Mutating a nanobody against a DUF4258 protein

The target is a DUF4258 domain-containing protein from Thermomonosporaceae, and the binder is a nanobody (VHH).

Target sequence: MNPYRTVFTDEADLEVRGLPKRPSVALYDTLVEVSRDPWQRTHRDAVMGDEAFRFATFDHGDGVVHVWINEQDRIVIVQSITWIG

Starting nanobody: EVQLVESGGGVVQPGRSLRLSCAASGFPFHLPIDHWVRQAPGKGLEWIGNIFSARRRLYNPSLKSLVTISRDDSTNTLYLQMNSLRAEDTAIYYCARQSVNRGEEGEVELSWGKGTLVTVSS

The target's site includes strand residues F53, F55, V64, H66 and Q79 to T82, loop residues D45 to M48, H60 to D62 and I84, and helix residues E11 and E15. Each chain is numbered sequentially, without an antibody scheme. All structures and binding effects here come from computation rather than experiment.

1. The first mutant combines L to A at position 31, R to L at position 102 and G to R at position 106, and is predicted to weaken binding. Originally, L31 in CDR1 rests against target V64, T82 and I84, while R102 in CDR3 forms a salt bridge with target D62. The mutant cannot be placed reliably, so losing these contacts is only a plausible cause.

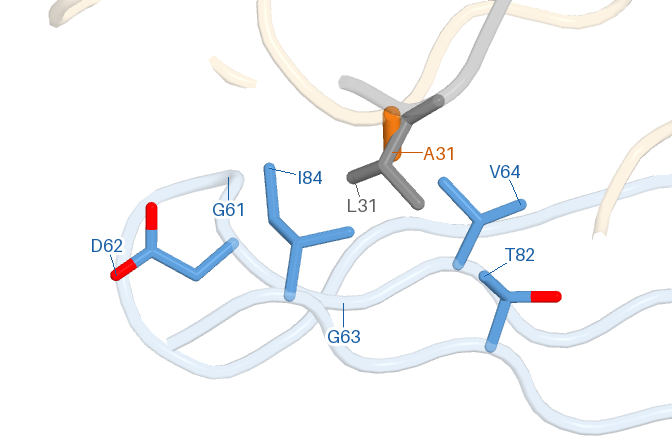
L to A at position 31 near target V64, T82 and I84, with the old side chain gray, the new one orange and target residues blue. Throughout, dashed lines are the polar contacts of just the one model drawn; some don't hold up in repeat predictions, and the text doesn't count them.

2. Changing N to H at position 50, F to N at position 52 and G to T at position 103 is predicted to be deleterious. No dependable binding geometry emerges. Removing the CDR2 ring that lies against target F53, H66 and S80 may matter, but the mutations cannot be separated.

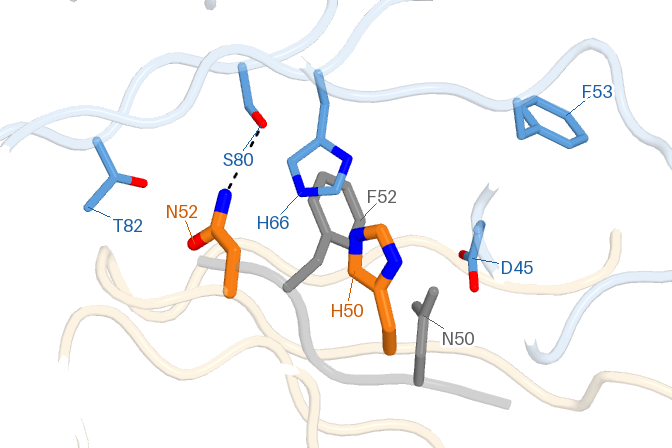
F to N at position 52 and N to H at position 50, near target D45, F53 and H66.

3. With L to I at position 31, the modelled interaction gets stronger. Both isomers touch target D62, G63, V64, T82 and I84, so the contacts do not explain the gain. Isoleucine branches closer to the backbone and may fit this surface more snugly. This becomes the best design so far.

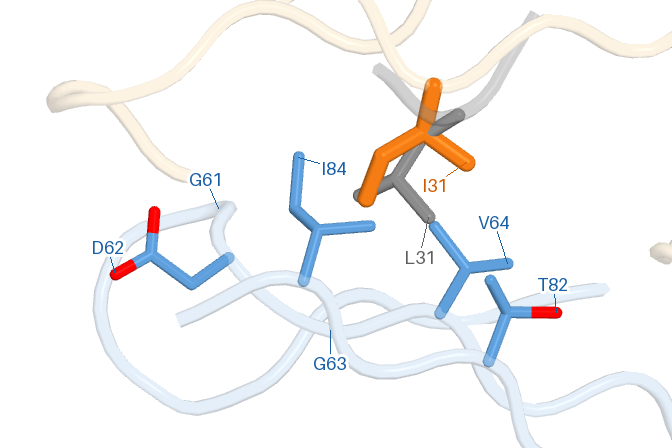
L to I at position 31, near target D62, V64 and I84.

4. F to V at position 52 is predicted to weaken binding. The ring covers target F53, H66, Q79 and S80, whereas the smaller valine reaches only T82. Binder R56 also loses its hydrogen bond to the target Q79 backbone. Valine probably covers too little of these strands.

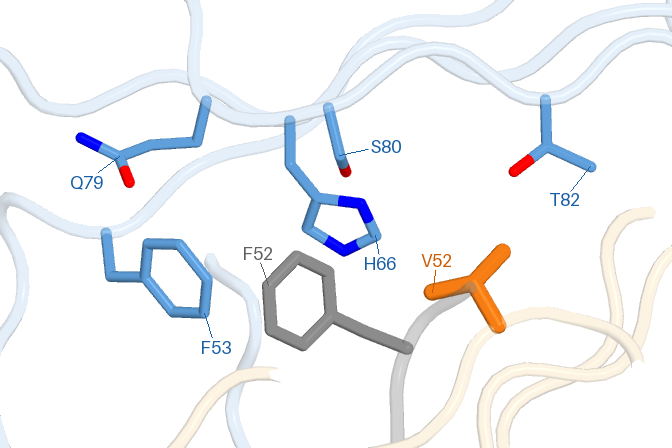
F to V at position 52, near target F53, H66 and T82.

5. Together, R to T at position 56, L to I at position 58 and Q to I at position 98 are predicted to be beneficial. In CDR2, T56 trades a salt bridge with target E15 for hydrogen bonds to E15 and S80, while I58 largely withdraws from target M48 and F53. In CDR3, I98 settles against target D45, V47 and F55, where glutamine made little contact. That added nonpolar burial may help, though no mutation is isolated. All three are carried forward.

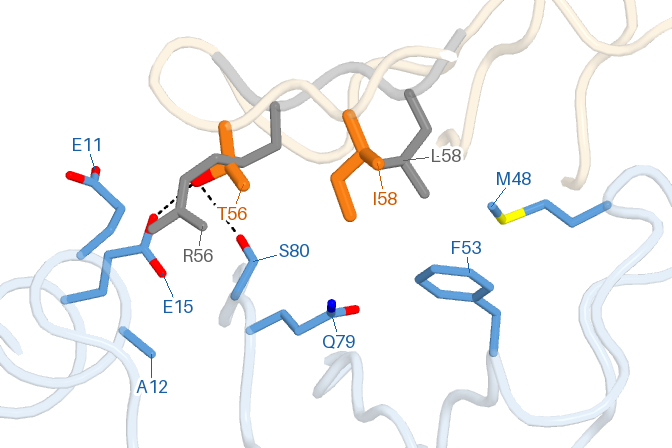
R to T at position 56 and L to I at position 58, near target E15, F53 and S80.

6. R to W at position 102 is predicted to be strongly deleterious. Arginine pairs with target D62 and leans on I84, but tryptophan merely grazes target H60. Bulk apparently cannot replace a positive charge beside this acidic residue.

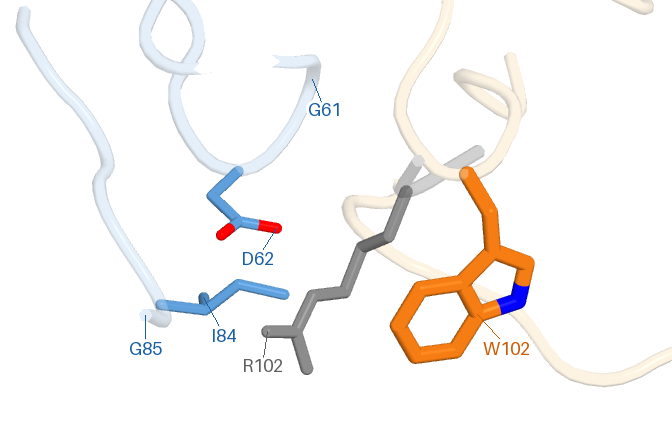
R to W at position 102, near target D62 and I84.

7. The mutant with I to L at position 33 is less likely to bind, by the model. This CDR1 residue keeps its contacts with target F55 and H66 and adds V64. The contacts leave the decline unexplained, and show that touching more residues need not help.

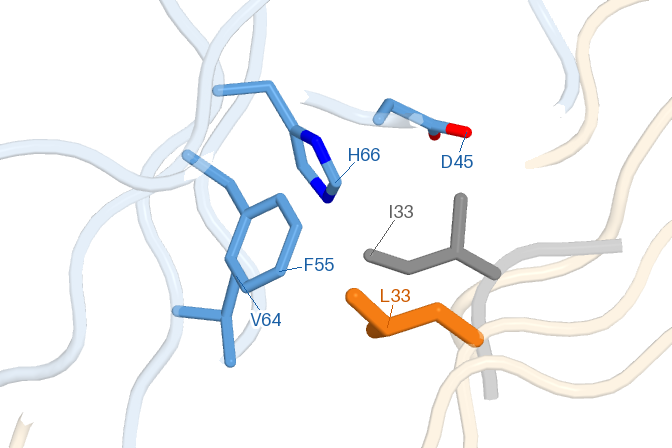
I to L at position 33, near target F55, V64 and H66.

8. With I to F at position 98 and E to A at position 104, the modelled interaction gets weaker. Binder F98 keeps isoleucine's partners and adds target A46, while position 104 has no lasting contact either way. The ring may fit less well, or alanine may alter CDR3 indirectly.

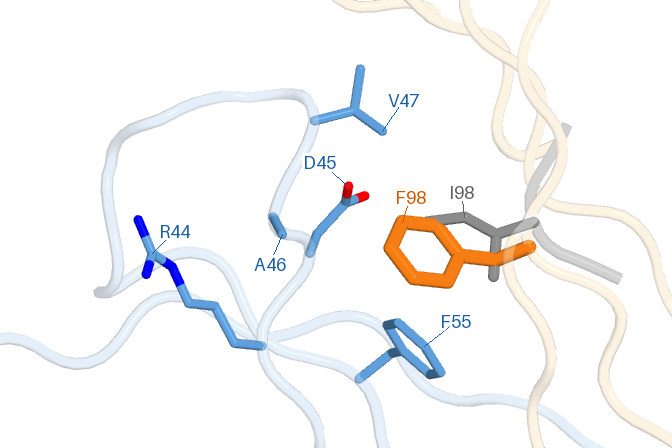
I to F at position 98, near target D45, A46, V47 and F55.

9. H to G at position 35 is predicted to weaken binding greatly. This CDR1 histidine hydrogen-bonds to target D45 and sits against V47 and M48. Glycine, lacking a side chain, only brushes V47. Binder N50 picks up a hydrogen bond to target D45, but that apparently cannot replace histidine's combined polar and nonpolar fit.

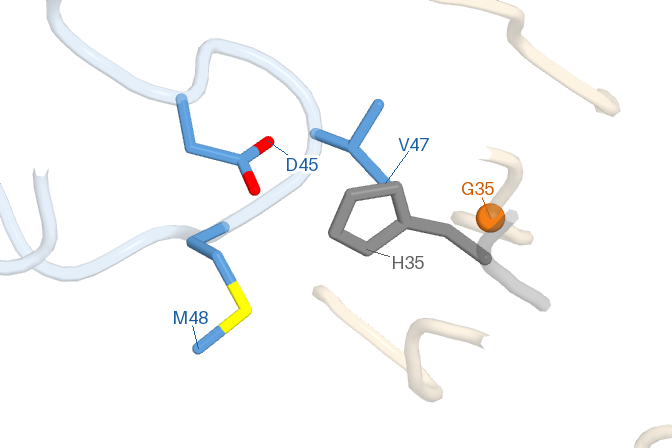
H to G at position 35, near target D45, V47 and M48.

10. Pairing R to Y at position 102 with L to M at position 110 makes the nanobody far less likely to bind, by the model. Its placement is too uncertain to assign contacts. Since binder L110 was only marginally involved, losing the charge that pairs with target D62 is the likelier cause.

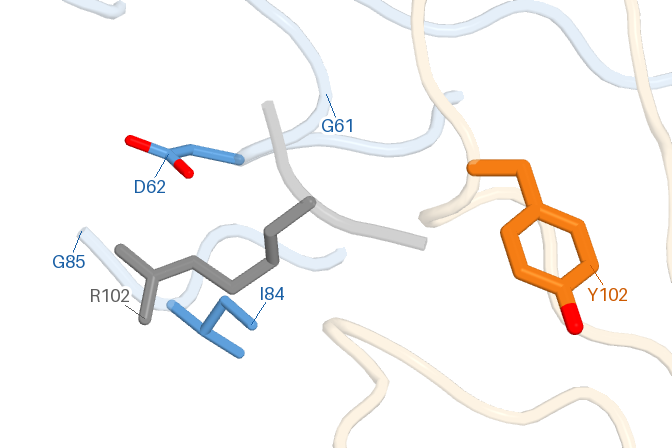
R to Y at position 102, overlaid on the earlier design's pose, near target D62 and I84.

11. R to N at position 102 is predicted to be deleterious. Short, uncharged asparagine only skims target H60, G61 and D62, giving up the salt bridge and the contact with target I84. Polarity alone seems insufficient without arginine's reach and charge.

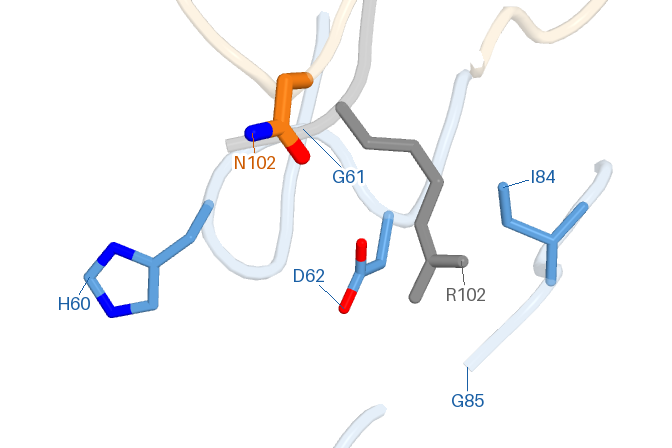
R to N at position 102, near target H60, D62 and I84.

12. The combination of T to A at position 56, E to I at position 105 and L to K at position 110 is predicted to be neutral. Binder A56 loses the hydrogen bonds to target E15 and S80, the backbone of binder I105 gains one to target T57, and K110 stays peripheral. Gains and losses may cancel. The best design so far is unchanged.

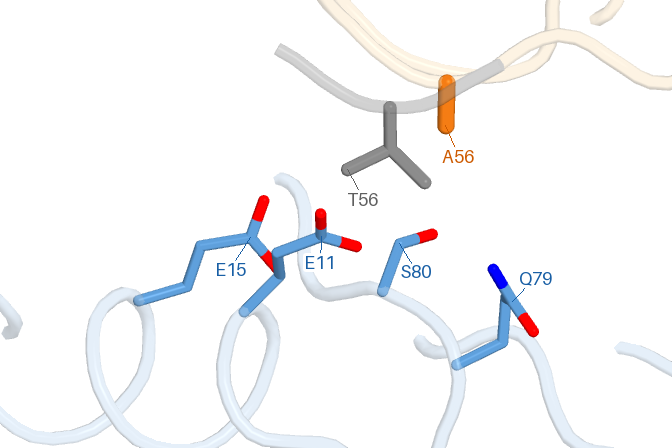
T to A at position 56, near target E15 and S80.

13. H to D at position 35 with F to Y at position 52 is predicted to weaken binding. Aspartate puts a negative charge beside target D45, where histidine made a hydrogen bond. Tyrosine keeps contact with target H66 but loses S80. Either mutation could contribute.

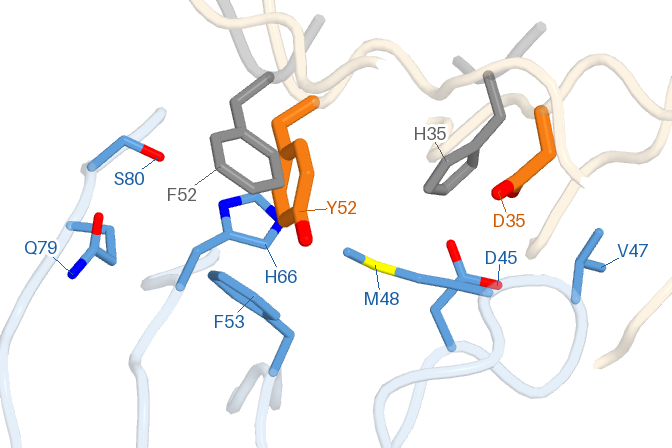
F to Y at position 52 and H to D at position 35, near target D45, H66 and S80.

14. On its own, H to D at position 35 is predicted to be deleterious. Aspartate still touches target V47, but loses M48 and probably repels D45. This mutation is therefore enough to cause a decline without any change at position 52.

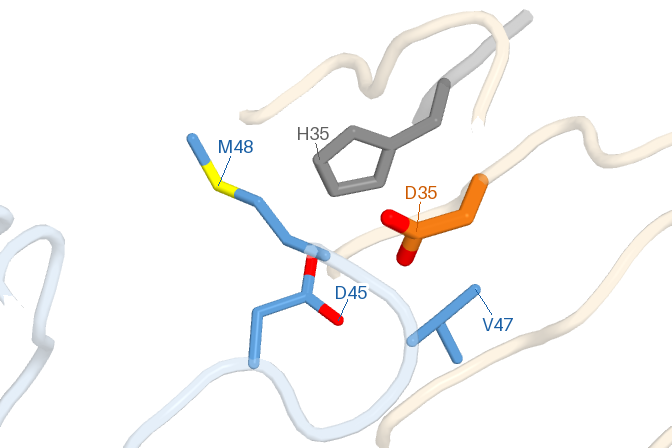
H to D at position 35, near target D45, V47 and M48.

15. With F to H at position 52, I to Y at position 98 and G to Y at position 103, the modelled interaction gets much weaker. Binder H52 hydrogen-bonds to target H66, S80 and T82, and binder Y98 to the target A46 backbone. However, position 98 loses target V47, and position 103 loses its backbone bond to target H60. The new polar contacts may not repay these losses and the cost of shedding water.

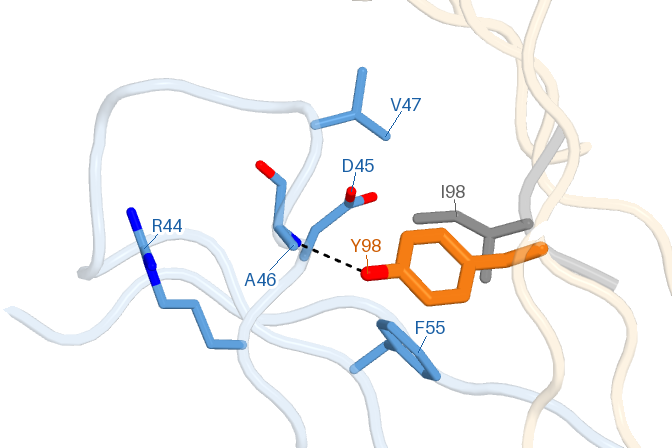
I to Y at position 98, near target A46, V47 and F55.

16. I to W at position 31 is predicted to weaken binding sharply. Tryptophan retains isoleucine's partners, adds target W83 and hydrogen-bonds to the target G61 backbone, yet binder V100 loses target V64. The large ring may disturb neighbouring packing, although the contacts hardly explain so large a drop.

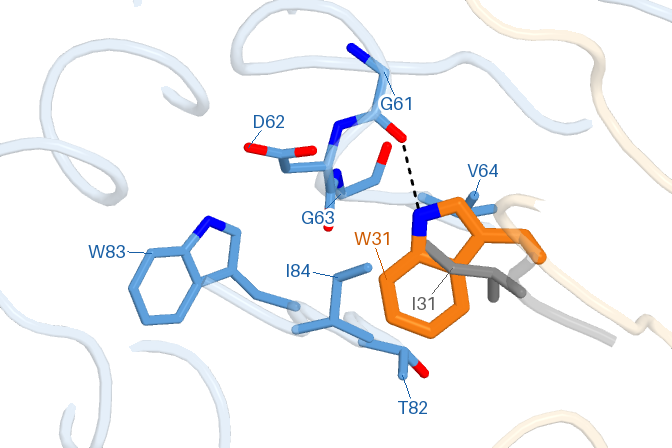
I to W at position 31, near target G61, V64 and W83.

17. S to N at position 53 with V to I at position 108 is predicted to strengthen binding. Where serine in CDR2 made only faint contact, asparagine hydrogen-bonds to target E15, S80, T82 and the I81 backbone. In CDR3, I108 meets target H43 and F55 as valine did. The longer amide, both donor and acceptor, is the likelier contributor, but is not tested alone. Both mutations join the best design so far.

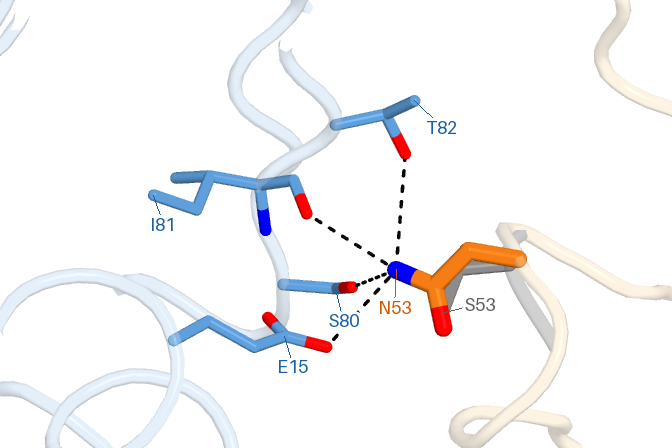
S to N at position 53, near target E15, S80, I81 and T82.

18. Changing I to L at position 31, which restores the starting residue, is predicted to be strongly deleterious. Leucine touches the same target residues, but binder F52 loses its backbone hydrogen bond to target T82. Side-chain shape here may influence how CDR2 sits.

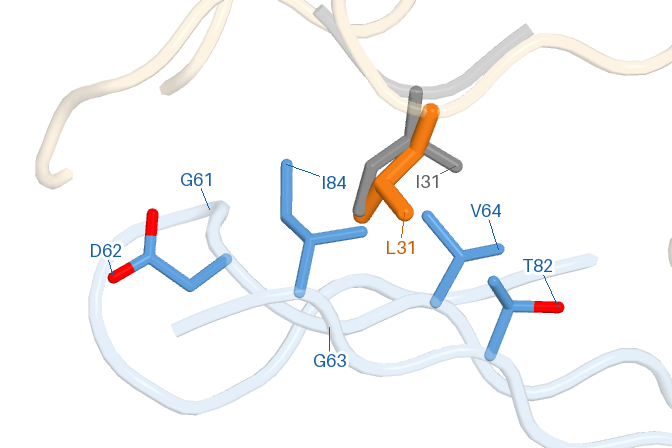
I to L at position 31, near target V64, T82 and I84.

19. The mutant with V to L at position 100 and E to F at position 109 is less likely to bind, by the model. In CDR3, L100 keeps target V64 and adds F55, while position 109 makes no stable contact before or after. These contacts offer no clear cause.

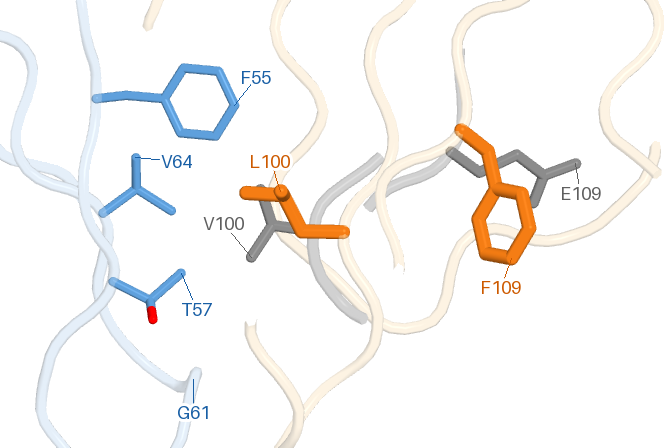
V to L at position 100 and E to F at position 109, with target F55 and V64.

The best design overall is mutant 17, which differs from the start by I31, N53, T56, I58, I98 and I108. It is predicted to bind far better than the starting nanobody, with moderate confidence in the modelled interface.

Final nanobody: EVQLVESGGGVVQPGRSLRLSCAASGFPFHIPIDHWVRQAPGKGLEWIGNIFNARTRIYNPSLKSLVTISRDDSTNTLYLQMNSLRAEDTAIYYCARISVNRGEEGEIELSWGKGTLVTVSS

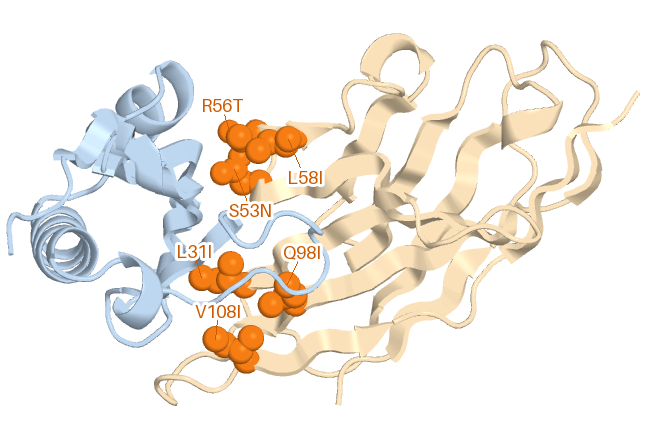
The final complex, with the target pale blue, the binder pale orange and side chains that differ from the start as orange spheres.

Against this target, the predictions favor compact, branched nonpolar side chains on the binder: I31 against target V64, T82 and I84, and I33 against target F55 and H66. Binder I98 and I108 also surround target F55, though both arrive alongside other mutations. Phenylalanine is favored at position 52, over target H66 and S80.

They also favor closely matched polar partners: binder H35 for target D45, binder R102 for target D62, the binder G103 backbone for target H60, and probably binder N53 for target E15 and S80 to T82. They disfavor leucine or tryptophan at position 31, leucine at 33, glycine or a negative charge at 35, valine at 52 and loss of the positive charge at 102. Aromatic rings at 98 appear only in combinations predicted to weaken binding. Throughout, suitable shape and charge seem to matter more than extra contacts.